Side-chain replacements in a minibinder against Buchnera aphidicola TusC

The target is TusC, a sulfurtransferase complex subunit from Buchnera aphidicola, and the binder is a 79-residue miniprotein.

Target sequence: MNKIAFIFSHSPHGTSLGREGLDSIFGLSSVFQKISVFFINDGVLQLIKNYKSTNILSRDYTPAFSILSMYDIKEFYCCKSSLKNRGLHNYTRFILNITILDAYLLRLKLDNVDLIINF

Starting binder sequence: MSAIIYITKGIKLVLLARDDEMEEVVKKYEGKGLSENALYTIAAALLIKDGKITEDSPPVFKVIPKEESDKEINELLNL

This is the structural model for those sequences.
């Protein structure tokens, strides 16, 4: 069991799930050989740069996503329809270097991992 | 404690209860400022990787059949 995927499916606002997911990735970063990270539904909001945010919680932890690339984690996937449904189909200022895929391609990527954890 | 969903090639584990082996791993990560949910997520993932939680594991963890896991993944993706 060498490949783990983390799914972020909830907004950074009003819940600690995003921070809990990040903490879990950092805690498991040296344990699994291959780590991939997926942002779907409201989870795409984790990726938005917002230096003038009205939500103080989004400032406390979302920059930590950019640190993941230093831990040899290179596979970051984001759902195309989730962005479109939230008016973000033309947004380009993500905090990570992500690959935007449709749901079918995301499914294929998820079929190729051994363990999936959804936050 | 929040329910944690673990899916391995069409198999989903649902964390139904804590157990002594899980608590032992959690103690290694206490005091590092991690939330309770993150601690138990890390512990469960480590035990699964070590083969200590499997499809045949006791009722503390319940393995979800591939068809049910596939359905939940498809629902997350709106497929």
């Amino acid at each position: 069991m060498n490949k783990i995927a983390f799914i972020f499916s909830h907004s950074p606002h009003g819940t600690s799930l995003g921070r809990e997911g990040l903490d879990s990735i950092f805690g498991l970063s040296s344990v699994f050989q291959k780590i991939s990270v997926f942002f779907i539904n409201d989870g795409v909001l984790q990726l938005i740069k917002n230096y003038k945010s009205t939500n103080i919680l989004s400032r406390d932890y979302t920059p930590a996503f950019s640190i993941l690339s230093m831990y040899d984690i290179k596979e970051f996937y984001c759902c195309k329809s989730s962005l479109k449904n939230r008016g973000l189909h033309n947004y380009t200022r993500f905090i990570l270097n992500i690959t935007i895929l449709d749901a079918y391609l995301l499914r294929l990527k998820l079929d190729n991992v051994d363990l999936i954890i959804n936050f | 404690m929040s329910a944690i969903i673990y899916i391995t090639k069409g198999i989903k584990l649902v964390l139904l209860a804590r157990d002594d082996e899980m608590e032992e791993v959690v103690k290694k990560y206490e005091g590092k400022g991690l939330s309770e949910n993150a601690l138990y997520t890390i512990a469960a993932a480590l035990l699964i990787k070590d083969g200590k939680i499997t499809e045949d594991s006791p009722p503390v963890f319940k393995v979800i059949p591939k068809e049910e896991s596939d359905k939940e993944i498809n629902e997350l993706l709106n497929l």

The site takes in a target helix running through Glu20, Asp23, Gly27, Leu28 and Val31, the C-terminal stretch from Asp114 to Phe119, and a patch around Ile40 and Arg107. All structures and binding effects described here are computed from models, and none is measured. Replacements always refer to the binder.

1. The mutant Ser35Ile alters a loop serine that only grazes target Glu20 and Asp23. Its complex with the target is predicted to be no tighter or looser than that of the starting design, the best design so far. The binder shifts, placing Ile35 against target Phe32, while binder Leu34 and Asn37 lose their hold on target Asp23 and Glu20. Gains and losses appear to cancel, and Ser35 stays.

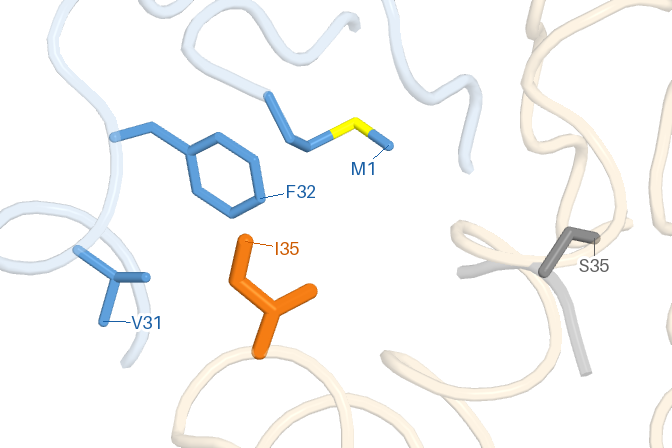
Ser35Ile near target Met1, Val31 and Phe32, with the old binder laid onto the new pose; in close-ups the old side chain is gray, the new one orange and target residues blue. The close-ups each come from a single predicted structure, whose polar contacts are dashed; a bond that most other predictions lack is treated as absent in the text.

2. Asn37Ser shortens a helix 2 residue that hydrogen-bonds to target Glu20 and rests against it. Given this replacement, the binder is expected to bind no differently. Serine makes the same contacts, so its hydroxyl seems an adequate substitute for the amide. The replacement is not kept.

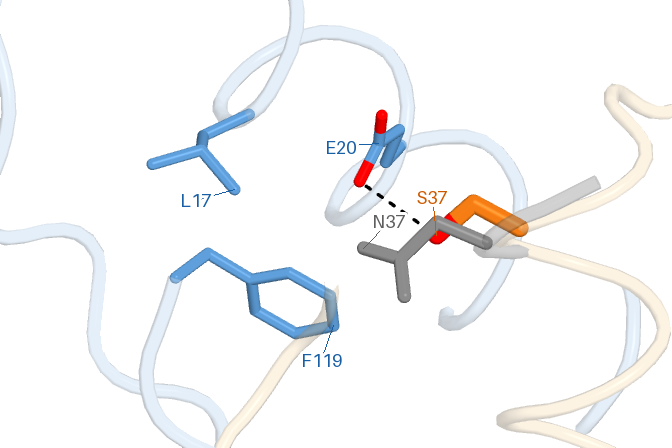
Asn37Ser with target Leu17, Glu20 and Phe119.

3. Asn74Gln lengthens a helix 3 residue that hydrogen-bonds to target Arg107. The predicted effect on binding, judged against the best design so far, is neutral. Glutamine only brushes the arginine, which suggests that the original hydrogen bond contributes little. Asn74 remains.

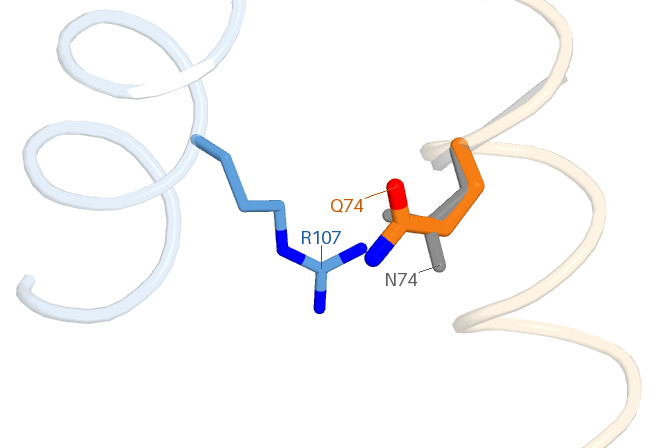
Asn74Gln with target Arg107.

4. In Ala45Glu + Lys49Ile + Ile73Val, the original Ala45 lies against target Leu28, and Ile73 against target Arg107. Lys49 hydrogen-bonds to the backbone of target Met1 and leans on target Val31 and Phe32. Together the replacements are predicted to lower affinity, and they are discarded. No reliable pose emerges, so the new contacts are unknown. A carboxylate pressed against a leucine could be costly, as could losing the lysine's hydrogen bond, but the effects cannot be separated.

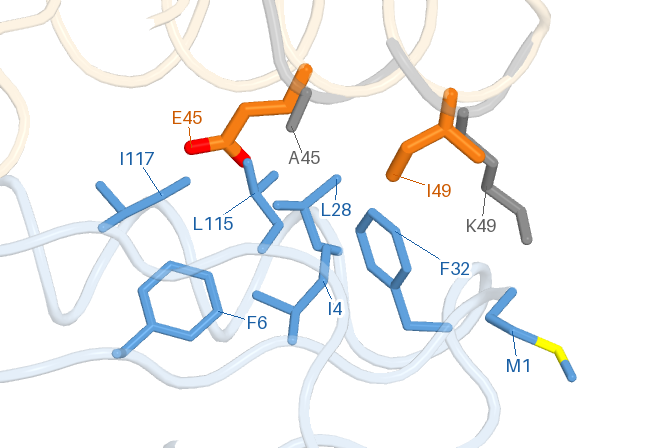
Lys49Ile and Ala45Glu with target residues including Met1, Leu28, Phe32, Leu115 and Ile117.

5. Ile5Val + Asn37Ala + Ala38Ser changes a strand residue lying loosely beside target Ile116 to Asn118, and two helix 2 residues that touch target Glu20, Asn37 with a hydrogen bond. Next to the best design so far, this mutant is expected to bind about equally well. Val5 remains peripheral, Ala37 keeps only the packing, and Ser38 hydrogen-bonds to the backbone of target Glu20. The new bond may offset the lost one, or neither may matter much. None of these replacements is retained.

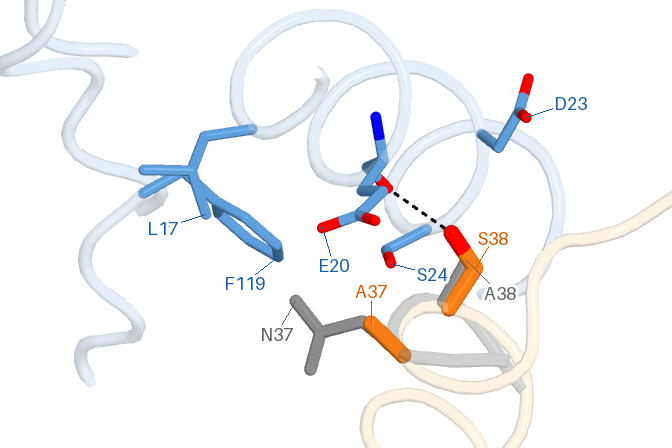
Ala38Ser and Asn37Ala with target Leu17, Glu20, Asp23, Ser24 and Phe119.

6. Leu34Phe enlarges a loop residue that rests on target Asp23. With this replacement, predicted binding improves, and the mutant becomes the best design so far. The ring keeps that contact and extends over target Phe26 and Gly27. Because glycine has no side chain, it leaves an open stretch of helix that a flat ring can plausibly cover better than leucine. Binder Ser35 also gains a hydrogen bond from its backbone to target Asp23, and binder Lys9 pairs with the backbone of target Asp114.

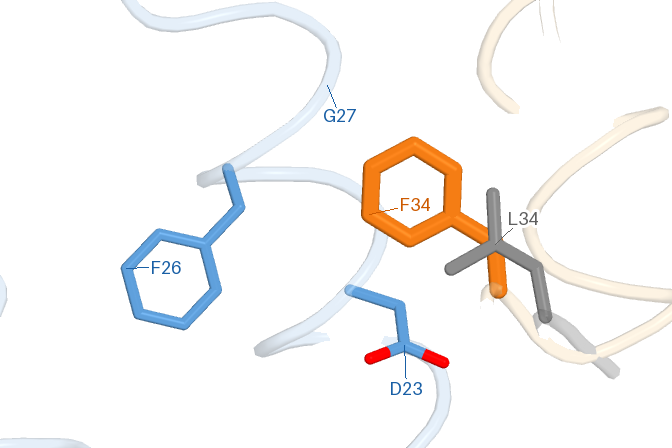
Leu34Phe with target Asp23, Phe26 and Gly27.

7. Ile4Ala trims a strand 1 residue that has no lasting contact with the target. The resulting complex is predicted to be tighter than with the best design so far, and the replacement is carried forward. Ala4 pairs backbone to backbone with target Asn118, and binder Ala3 settles on target Phe119. Binder Ile5 takes over from Tyr6 against target Ile117, while Tyr6 takes over from Ile7 in pairing with target Ile116. The strand thus appears to slip by one residue, and the smaller side chain may help by permitting a better register with the target's strand.

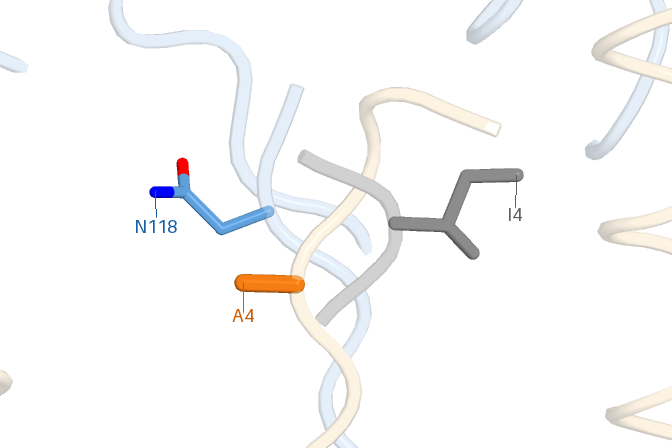
Ile4Ala with target Asn118.

8. Glu67Ser removes a charge from helix 3, at a position with no persistent target contact. A binder given this replacement is predicted to bind worse, so Glu67 stays. Serine makes no steady contact either, and the contacts do not explain the result. Serine's lower helix propensity is one possible cause.

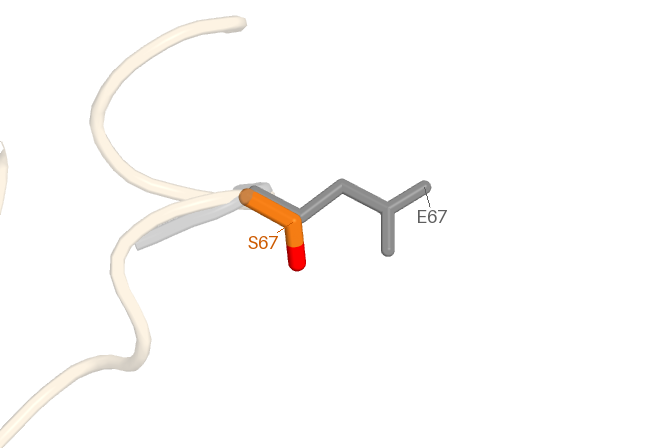
Glu67Ser, with no target residue close enough to be drawn.

9. Asn78Glu puts a charge on a C-terminal loop residue that hydrogen-bonds to target Asn41. The computed effect on binding is neutral. Glu78 instead hydrogen-bonds to target Asn85 and forms a salt bridge with target Arg86, while binder Leu76 loses target Ile7 and Asn41, and binder Leu79 leaves target Arg107. The new polar contacts may merely pay for those given up, and the mutant is set aside.

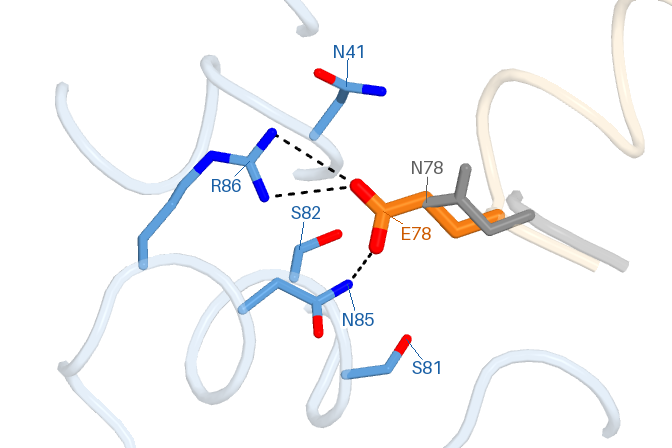
Asn78Glu with target Asn41, Ser81, Ser82, Asn85 and Arg86.

10. Ile42Val removes a methyl group from a helix 2 residue seated against target Ser24, Gly27 and Leu28. In the model, this lowers affinity. Valine touches the same residues but presumably fills the space between the helices less completely, so an unchanged set of neighbours need not mean an equally good fit. Ile42 is retained.

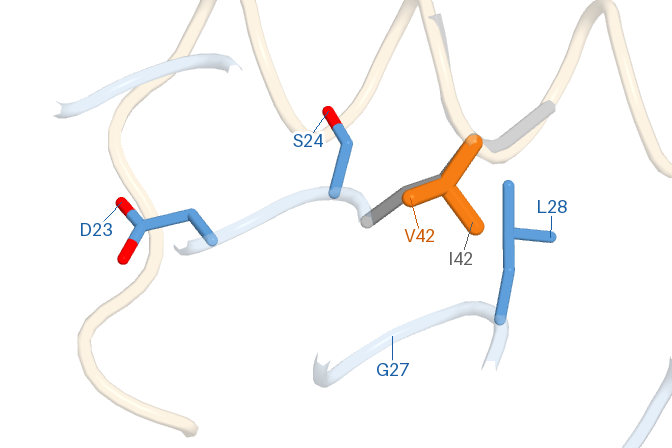
Ile42Val with target Asp23, Ser24, Gly27 and Leu28.

11. In Ile7Thr + Thr8Phe + Ile48Met, the original Ile7 skims target Asp114 and Leu115, and Ile48 sits against target Met1 and Leu115. Thr8 rests on target Asp114 and hydrogen-bonds to its backbone through both main chain and side chain. Next to the best design so far, this mutant is predicted to bind far worse, and it is dropped. Thr7 and Met48 keep their predecessors' neighbours, but Phe8 loses the hydrogen bonds and hardly reaches target Val113 and Asp114. New contacts elsewhere, including a bond from binder Lys49 to target Asn2, apparently do not compensate. Losing the threonine is a plausible cause, although no mutant isolates it.

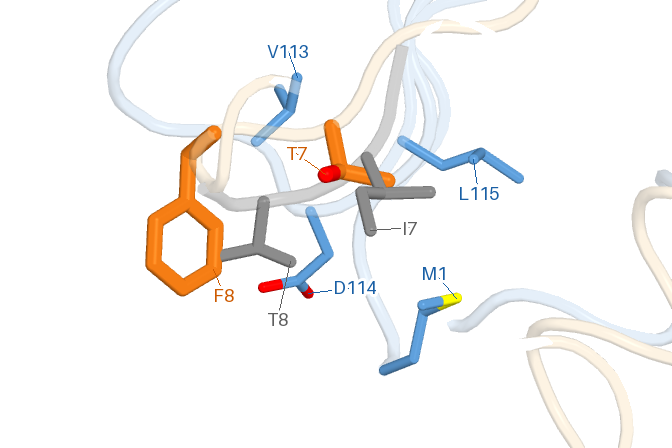
Thr8Phe and Ile7Thr with target Met1, Val113, Asp114 and Leu115.

12. Ser35Gly strips the side chain from a loop residue whose backbone now hydrogen-bonds to target Asp23. With glycine, predicted binding weakens, and Ser35 stays. The hydrogen bond gives way to a faint contact, perhaps because glycine makes the loop more flexible. Isoleucine was tolerated here, but in a design that had not yet formed this bond.

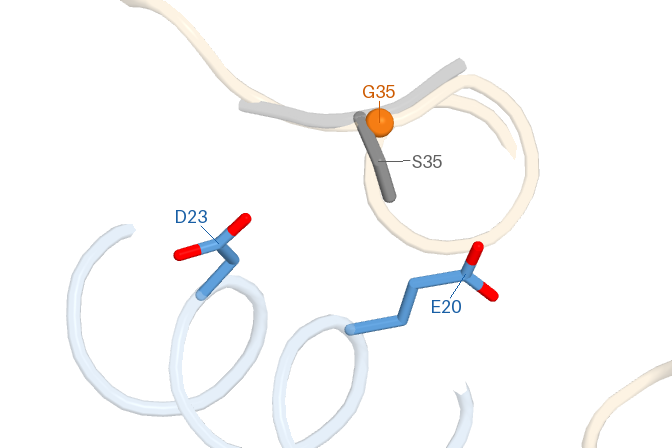
Ser35Gly with target Glu20 and Asp23.

13. Leu77Gln places a polar side chain where helix 3 nestles against target Ile40, Leu106 and Arg107. The modelled complex is much looser than with the best design so far, and the replacement is not adopted. Gln77 rests only on target Ala103. Binder Leu76 moves from target Ile7 to Ile40, and binder Leu79 loses target Ala103 and Arg107. An amide probably suits this largely nonpolar pocket poorly, and its withdrawal seems to unsettle the binder's whole C-terminal end.

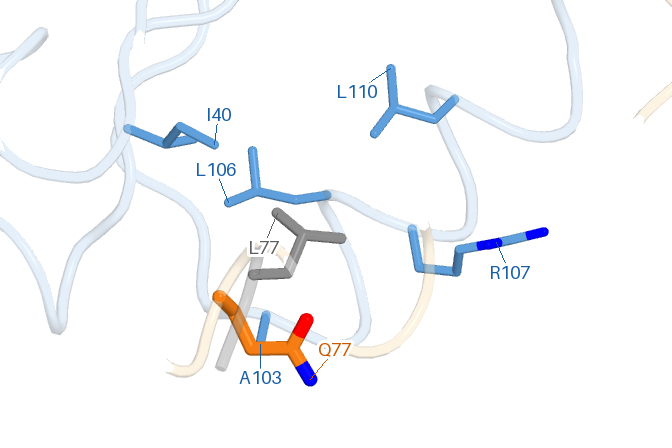
Leu77Gln with target Ile40, Ala103, Leu106, Arg107 and Leu110.

14. Asp70Tyr replaces a helix 3 residue that holds target Arg107 by a salt bridge and a backbone hydrogen bond. Given tyrosine, the binder is expected to bind no differently. The ring makes only glancing contact with the arginine. As at position 74, the polar link seems dispensable, perhaps because water competes for it. Asp70 remains.

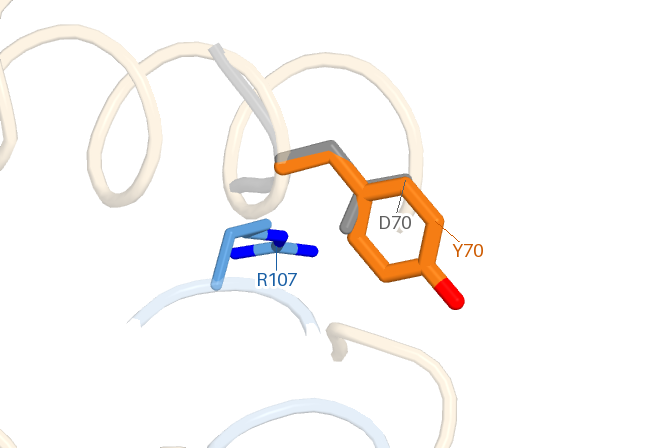
Asp70Tyr with target Arg107.

15. In Ser2Val + Phe34Ser + Asn74Trp, the original Ser2 grazes target Leu17, Phe34 covers target Asp23, Phe26 and Gly27, and Asn74 hydrogen-bonds to target Arg107. The predicted effect on binding is a large reduction, and none of the replacements is kept. Val2 has no steady partner, Trp74 lies on target Tyr104 and Arg107, and Ser34 scarcely reaches target Asp23, which binder Ser35 and Ala38 also release. Loss of the ring at 34 is a reasonable suspect given the sixth mutant, though the other replacements may contribute.

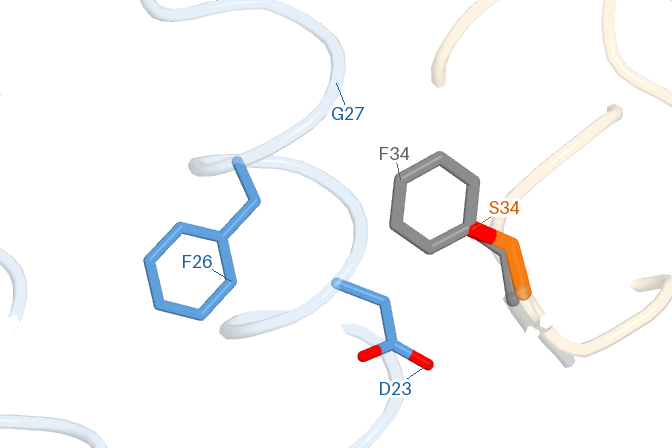
Phe34Ser with target Asp23, Phe26 and Gly27.

16. Ser2His + Phe34Asn + Lys49Trp again alters the serine near target Leu17 and the ring over target Asp23, Phe26 and Gly27, along with the lysine that spans target Met1, Val31 and Phe32. This combination sharply lowers predicted affinity and is discarded. The binder shifts, none of the new side chains finds a stable contact, and binder residues 3 to 5 come away from target Ile117 to Phe119. Disturbing both ends of helix 2 at once may dislodge the binder, but no single replacement can be blamed.

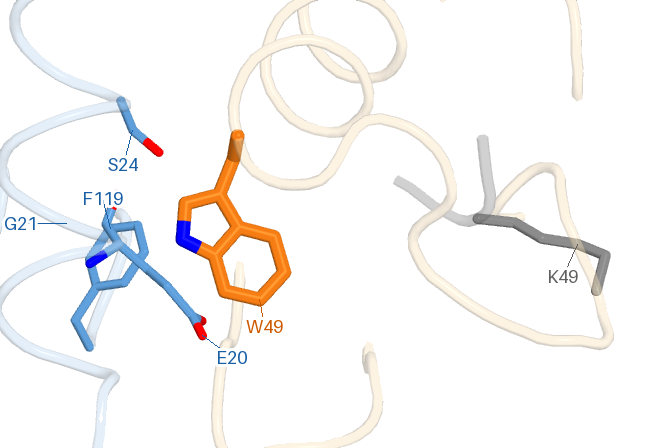
Lys49Trp with target Glu20, Gly21, Ser24 and Phe119, the old binder laid onto the new pose.

17. Val25Ile + Phe61Lys + Asn78Glu changes residues in helix 1 and strand 3 that have no steady target contact, together with the asparagine bonded to target Asn41. Next to the best design so far, this mutant is predicted to bind better, and all three replacements are kept. Ile25 and Lys61 remain off the interface. Glu78 again reaches target Asn85 and Arg86, but now also hydrogen-bonds to target Asn41 and rests against it. Some packing by binder Ile48, Leu76 and Leu79 is lost. Since Asn78Glu alone was neutral, the gain seems to need one or both of the other replacements, possibly acting through the binder's own fold.

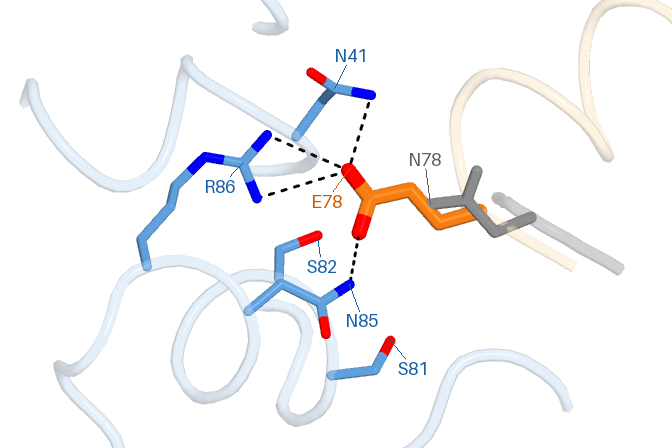
Asn78Glu in the triple mutant, with target Asn41, Ser81, Ser82, Asn85 and Arg86.

The best design overall carries Ile4Ala + Val25Ile + Leu34Phe + Phe61Lys + Asn78Glu. It is predicted to bind far better than the starting design, and its interface is modelled with confidence.

Final binder sequence: MSAAIYITKGIKLVLLARDDEMEEIVKKYEGKGFSENALYTIAAALLIKDGKITEDSPPVKKVIPKEESDKEINELLEL

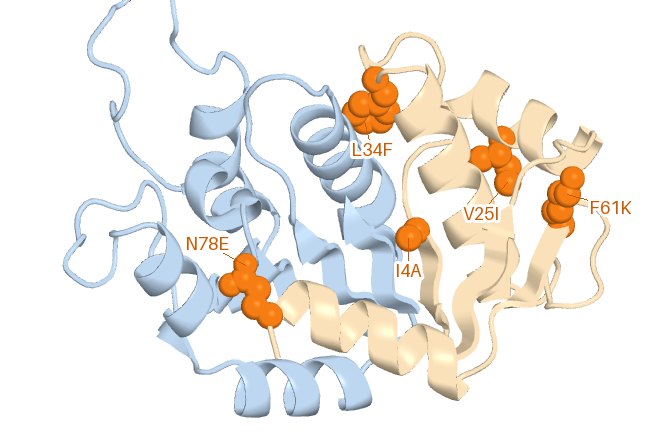
The final complex, with the target pale blue, the binder pale orange and side chains that differ from the start shown as orange spheres.

The predictions favor a binder that fits nonpolar side chains closely to the target's helices. They call for an aromatic ring at binder position 34 over target Phe26 and Gly27, isoleucine rather than valine at 42 against target Ser24 to Leu28, and leucine at 77 in the pocket of target Ile40, Leu106 and Arg107. They also favor backbone pairing along target Asp114 to Asn118, with a small residue at binder position 4. Thr8, Ala45 and Lys49 are prudent to keep, although each was replaced only in combination.

Polar side-chain links from binder positions 37, 70 and 74 appear more negotiable, and glutamate at 78, facing target Arg86, is favored only alongside Val25Ile + Phe61Lys. The predictions argue against a polar residue at 77, glycine at 35, serine at 67 and, less directly, small polar residues at 34.